Nanobody binders for non-histone chromosomal protein 6

The target, non-histone chromosomal protein 6 from leotiomyceta: MPKEAKAKKAPKGRTEKKKKDPNAPKRGLSAYMFFANEQRENVREENPGITFGQVGKVLGERWKALNDKQRTPYEAKAAQDKKRYEDEKASYNADAEEEESS

The starting nanobody, 119 residues long: QVKLQESGGGLVQPGESLTLSCAVSVRDFDLYDVGWYRQAPGKQREMVASIDINGKTYYLDSVKGRFTVSRDNTKNTVKLQMNSLKPEDTAIYYCNALLLADGEAYEYWGQGTQVTVSS

The site was a mostly helical surface where the target's Y32, A36 and F52 lay among charged residues such as R40, E41, R44 and K64. The starting binder gathered D33, Y37, M47, S50 and L98 around the target's F52. Its D33, K56 and E104 formed salt bridges with the target's R40, E41 and K64, respectively. Numbering runs sequentially along each chain and follows no antibody scheme.

All structures and outcomes here were computed predictions, and none was measured in a laboratory. Each mutant was built on the current lead, the best design up to that point, and compared with it. Changes always refer to binder residues.

The first mutant combined D33->W and V34->I in CDR1 with L100->I and A101->M in CDR3, and scored far below the starting design. It could not be placed reliably on the target. Tryptophan could not reproduce D33's salt bridge with the target's R40, a plausible cost, although the other changes may also have contributed.

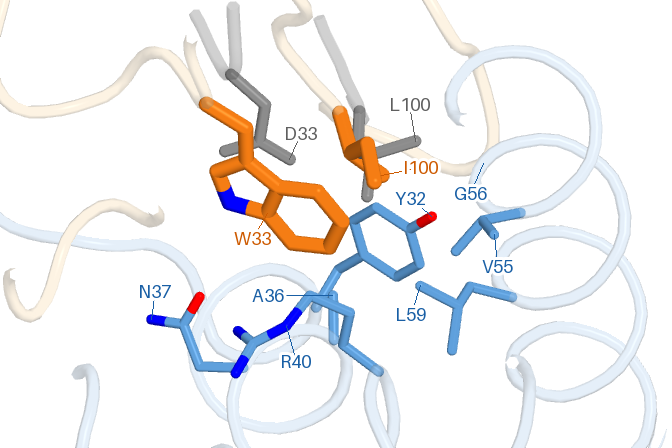
L100->I and D33->W near the target's Y32, A36 and R40, with old side chains gray, new ones orange and target residues blue. Here and below, any dashes link polar atoms that lie close in one sampled model; the description keeps to bonds found in a majority of the models.

With D52->Y, I53->F and Y58->N in CDR2 and L100->Y in CDR3, the modelled interface improved and the pose shifted. Where D52 had only grazed the target's R40, Y52 packed against the target's R40 and F52 and hydrogen bonded to E41 and R44. F53 added the target's L29 and R40 to an existing N37 contact, and Y100 reached beyond the target's Y32 and A36 to R40 and L59. N58 gave up most of the old packing on the target's R44. The larger aromatic side chains probably covered the helices better, though their separate shares were unknown. This became the current lead.

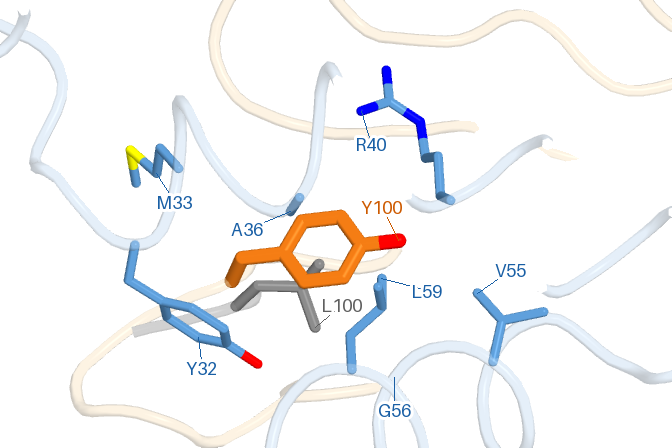
L100->Y beside the target's Y32, A36, R40 and L59.

A105->D, alone in CDR3, lowered predicted affinity sharply and left no dependable pose. Alanine had rested against the target's G56. A helical glycine lets a partner come close to the backbone, and such a spot probably had neither room nor water enough for a carboxylate.

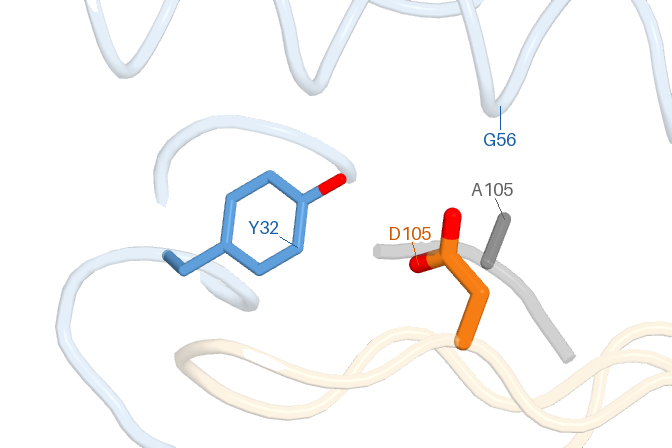
A105->D laid onto the earlier design's pose, by the target's Y32 and G56.

A mutant carrying D30->S, L31->Y, Y52->D and Y100->F scored far below the current lead, with no trustworthy placement. Returning to aspartate removed the ring and hydroxyl that had engaged the target's R40, E41, R44 and F52. The other changes affected residues touching the target's K26, M33 and Y32, so the cause remained open.

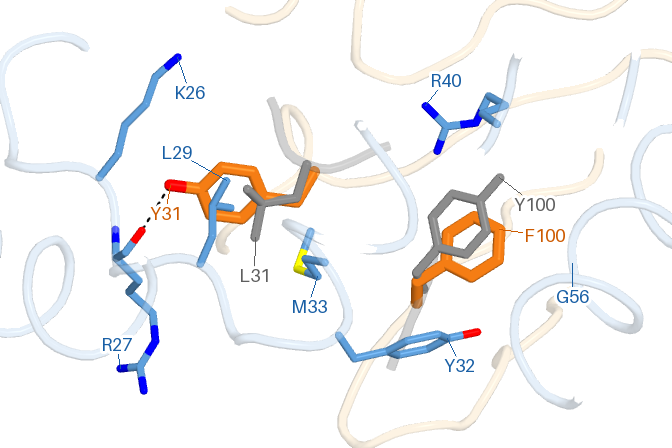
Y100->F and L31->Y with the target's L29, Y32, M33 and R40.

Predicted affinity was also much lower for D33->M, Y52->Q, N54->E and N58->E, and the binding geometry was unresolved. The binder lost both the charge that paired with the target's R40 and the ring that lay against it. The new glutamates may also have been repelled by the target's E41.

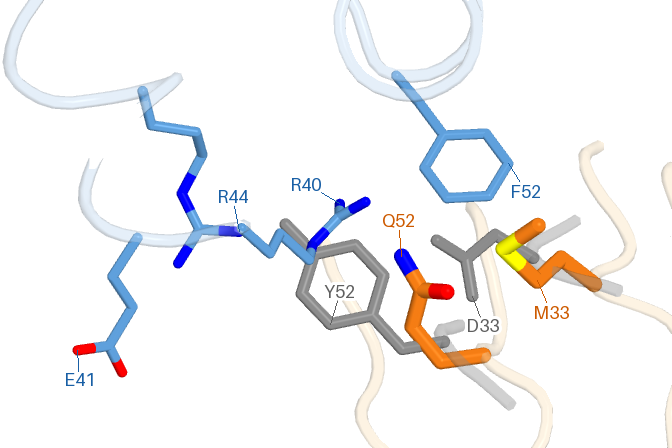
Y52->Q and D33->M near the target's R40, E41, R44 and F52.

When D30->S was paired with E104->Y in CDR3, the modelled interface deteriorated. E104 had made a salt bridge with the target's K64 and a backbone hydrogen bond to Y32, whereas tyrosine merely brushed both. Serine likewise loosened the contact with the target's K26. Removing acids beside lysines was a likely cost, but neither change was isolated.

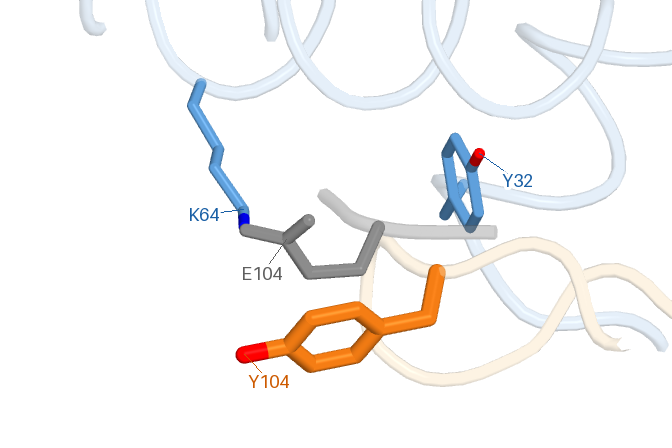
E104->Y beside the target's Y32 and K64.

D28->T, D33->N, V34->A and Y52->L together brought a large decrease in predicted affinity, and no convincing complex emerged. The two aspartates had formed salt bridges with the target's R27 and R40, which neutral replacements could not do. Leucine also lacked a hydroxyl for the target's E41 and R44. Any of these losses could have mattered.

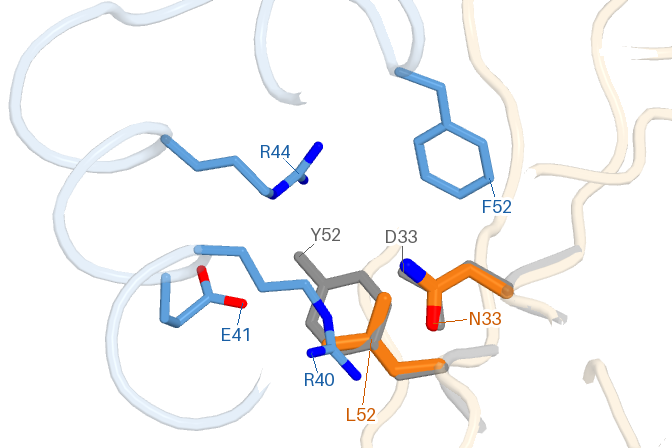
Y52->L and D33->N laid onto the earlier design's pose, with the target's R40, E41, R44 and F52.

The mutant with N54->S in CDR2 and A105->S in CDR3 scored above the current lead and replaced it. S54 gave up a hydrogen bond to the target's N37, S105 kept the packing on G56, and the binder's N58 gained a hydrogen bond to the target's R44. These contacts did not clearly explain the gain, but serine was evidently small enough for position 105.

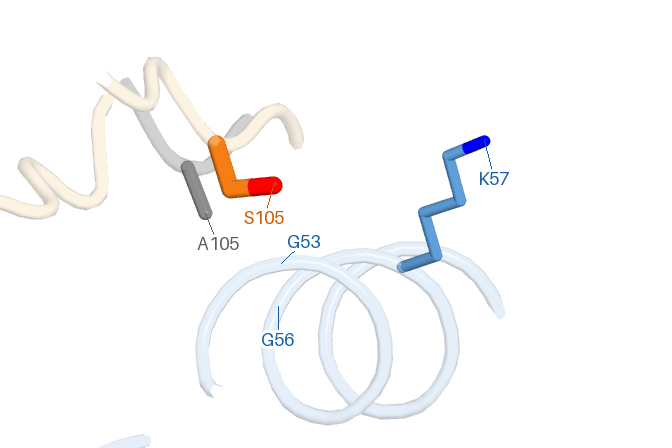
A105->S by the target's G53, G56 and K57.

Predicted affinity increased with the single CDR1 change L31->F, which was carried forward. Leucine had packed only on the target's M33, while phenylalanine also reached R27 and L29. Its broad, flat ring apparently suited a patch formed by two hydrophobic side chains and a neighboring arginine.

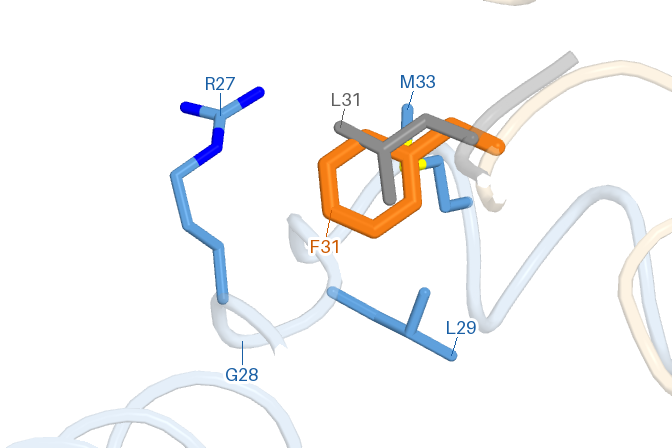
L31->F with the target's R27, G28, L29 and M33.

For F31->W, Y52->Q, S54->F and E107->D, predicted affinity was lower and the pose moved. W31 added the target's K26, and F54 packed on L29 and N37. However, Q52 held only the target's R40, losing E41, R44 and F52, and the shorter D107 lost a hydrogen bond to the backbone of the target's G53. The added packing seemingly did not make up for those losses.

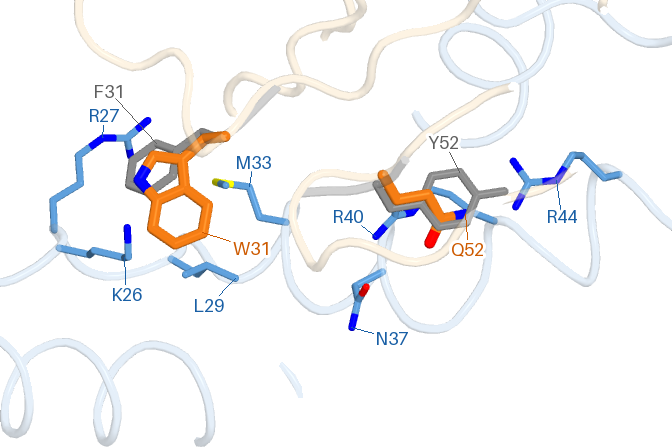
F31->W and Y52->Q among the target's K26, R27, L29, M33, R40 and R44.

The modelled interface deteriorated greatly under D28->L, F53->G, N96->G and L98->M. Leucine gave up the salt bridge with the target's R27, and the glycines gave up packing on the target's L29, M33, N37 and F52. M98 still touched the target's F52, but in the shifted pose the framework residues Y37 and M47 lost their contacts with it. Stripping side chains from separate patches probably unseated the binder.

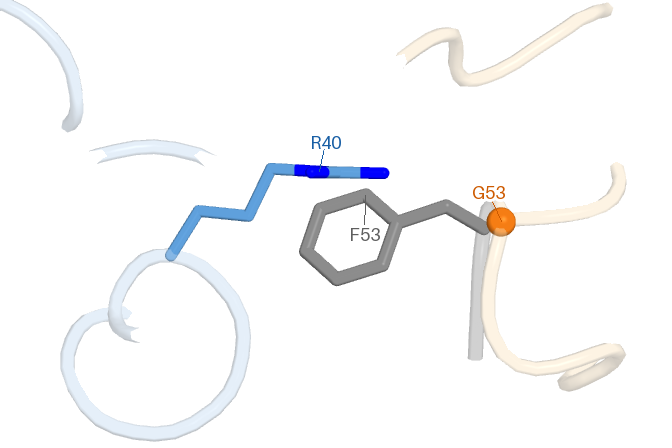
F53->G with the old binder laid onto the new pose, near the target's R40.

Y52->Q, combined with G103->K, E104->R and S105->F in CDR3, scored far below the current lead and yielded no reliable pose. Besides losing the tyrosine, the binder now carried positive charges where it had approached the target's K64, and a bulky ring where it had met G56. Repulsion and crowding were both plausible.

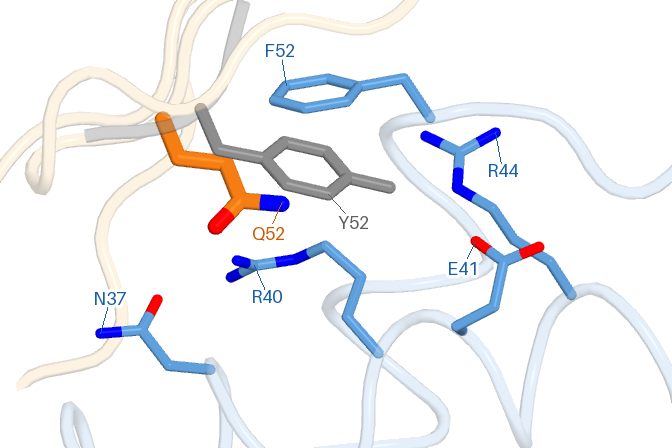
Y52->Q with the target's N37, R40, E41, R44 and F52.

With F53->N and Y100->L, predicted affinity was much lower. Asparagine hydrogen bonded to the target's N37 but no longer packed on L29 or M33. Leucine retained the target's Y32 while losing A36 and L59. The pair suggested that a new polar contact was a poor exchange for this much hydrophobic coverage.

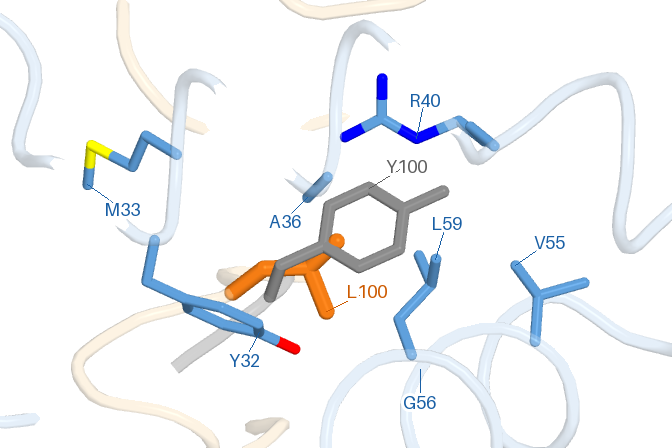
Y100->L beside the target's Y32, A36 and L59.

On its own, Y52->K made predicted affinity decrease steeply, and the binder no longer settled into a credible pose. Tyrosine had packed on the target's R40, E41 and F52 and hydrogen bonded to E41 and R44. Lysine might have paired with that glutamate, but it removed the ring and brought a positive charge toward two arginines, which probably explained the loss.

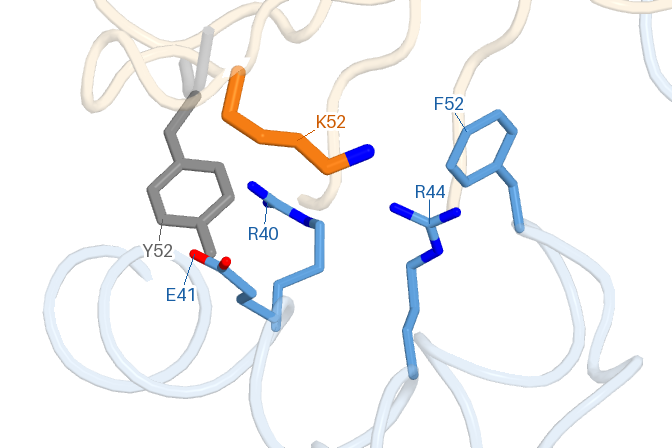
Y52->K near the target's R40, E41, R44 and F52.

A mutant with S50->K, Y100->M, D102->M and S105->Q scored far below the current lead, and its placement was uncertain. The serines had sat against the target's F52 and G56, where longer side chains may not have fitted. Methionine also replaced the ring that had spanned the target's Y32, A36 and L59.

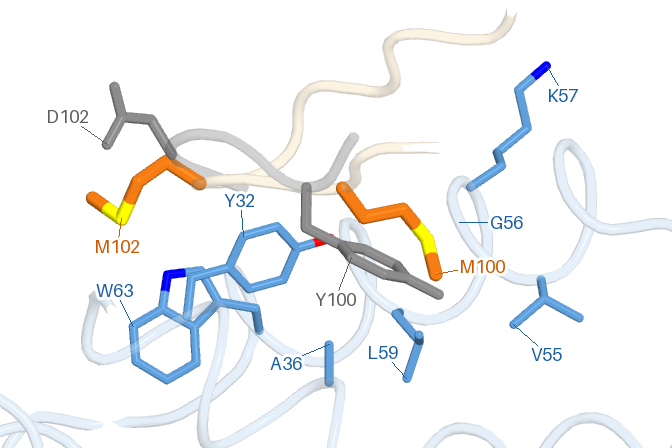
Y100->M and D102->M laid onto the earlier design's pose, by the target's Y32, A36, L59 and W63.

V34->L in CDR1 left predicted affinity essentially unchanged, and the current lead was kept. Both residues made only glancing contact with the target's F52, consistent with a position contributing little directly. A new hydrogen bond from the binder's N76 to the target's K20 brought no evident benefit.

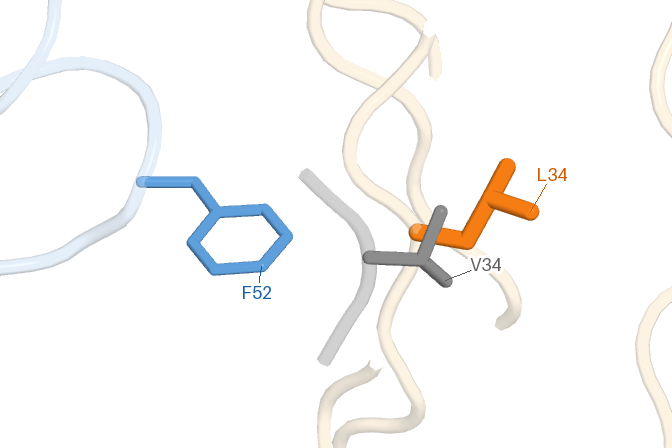
V34->L near the target's F52.

The combination of Y52->L, F53->Y, N58->G and G103->L gave much lower predicted affinity and no well-defined complex. Leucine at 52 could not hydrogen bond to the target's E41 and R44. The binder's G103 had lain near the target's G60 and W63, so a side chain there may have collided, though no change could be singled out.

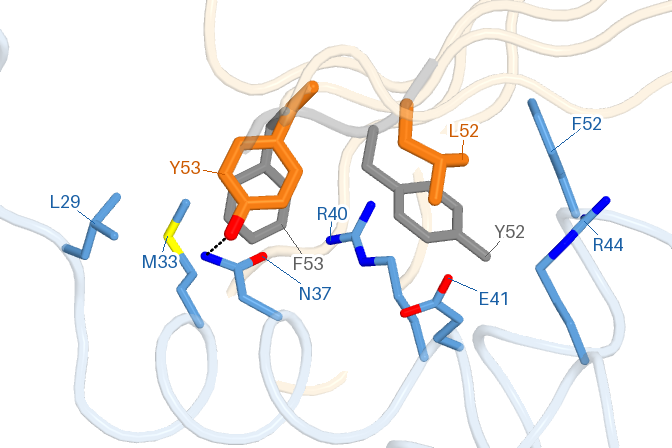
Y52->L and F53->Y with the target's L29, M33, N37, R40, E41 and R44.

After A101->G and S105->R, the modelled interface deteriorated severely, leaving no reliable pose. A101 had only skimmed the target's Y32, although glycine could have made CDR3 more flexible. Arginine was probably too large for the close contact with the target's G56, and would have brought like charge near K57.

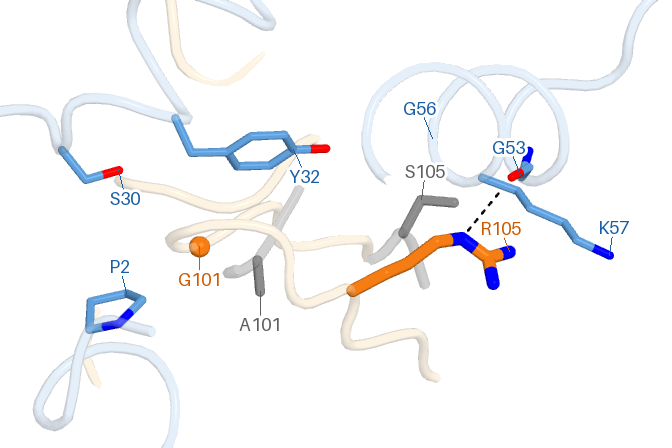
S105->R and A101->G near the target's Y32, G53, G56 and K57.

The CDR3 pair N96->K and Y100->F scored far below the current lead. K96 still packed on the target's F52, and F100 kept the target's Y32, A36 and L59 while adding G56. Elsewhere, the binder's Y52 stopped packing on the target's E41, and E107 lost its hydrogen bond to the target's G53 backbone. These modest differences did not account well for so large a drop, and the added charge could not be separated from the missing hydroxyl.

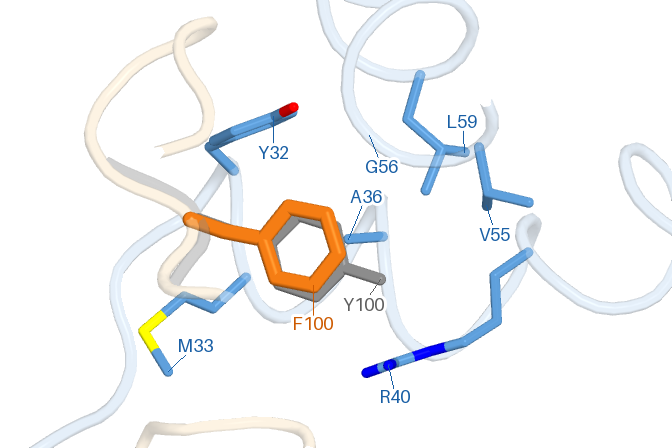
Y100->F with the target's Y32, A36, G56 and L59.

The best design overall carried L31->F, D52->Y, I53->F, N54->S, Y58->N, L100->Y and A105->S. It scored far above the start, with moderate confidence in its predicted interface.

Its sequence was: QVKLQESGGGLVQPGESLTLSCAVSVRDFDFYDVGWYRQAPGKQREMVASIYFSGKTNYLDSVKGRFTVSRDNTKNTVKLQMNSLKPEDTAIYYCNALLYADGESYEYWGQGTQVTVSS

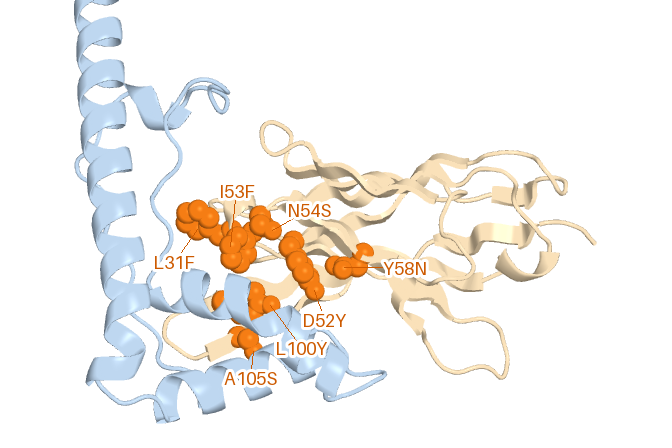
The whole final complex, with the target pale blue, the binder pale orange and side chains that differ from the start as orange spheres.

The predictions favored aromatic side chains spread across this target: binder F31 and F53 over the target's L29 and M33, Y52 at its R40, E41 and R44, and Y100 across its Y32, A36 and L59. Single changes directly supported phenylalanine over leucine at 31 and tyrosine over lysine at 52. The evidence at 53 and 100 came only from combinations.

Around those rings, the favored binder enclosed the target's F52 with Y37, M47, S50, N96 and L98, and kept E107 hydrogen bonded to the target's G53 backbone. Its D28, D30, D33 and E104 paired with the target's R27, K20, R40 and K64, and its K56 with the target's E41. Position 105, facing the target's G56, did best with a small neutral residue, serine or alanine. The predictions argued against a charged or bulky side chain there, against trading the interface rings for smaller residues, and against removing paired acids or adding positive charge near the target's arginines and lysines.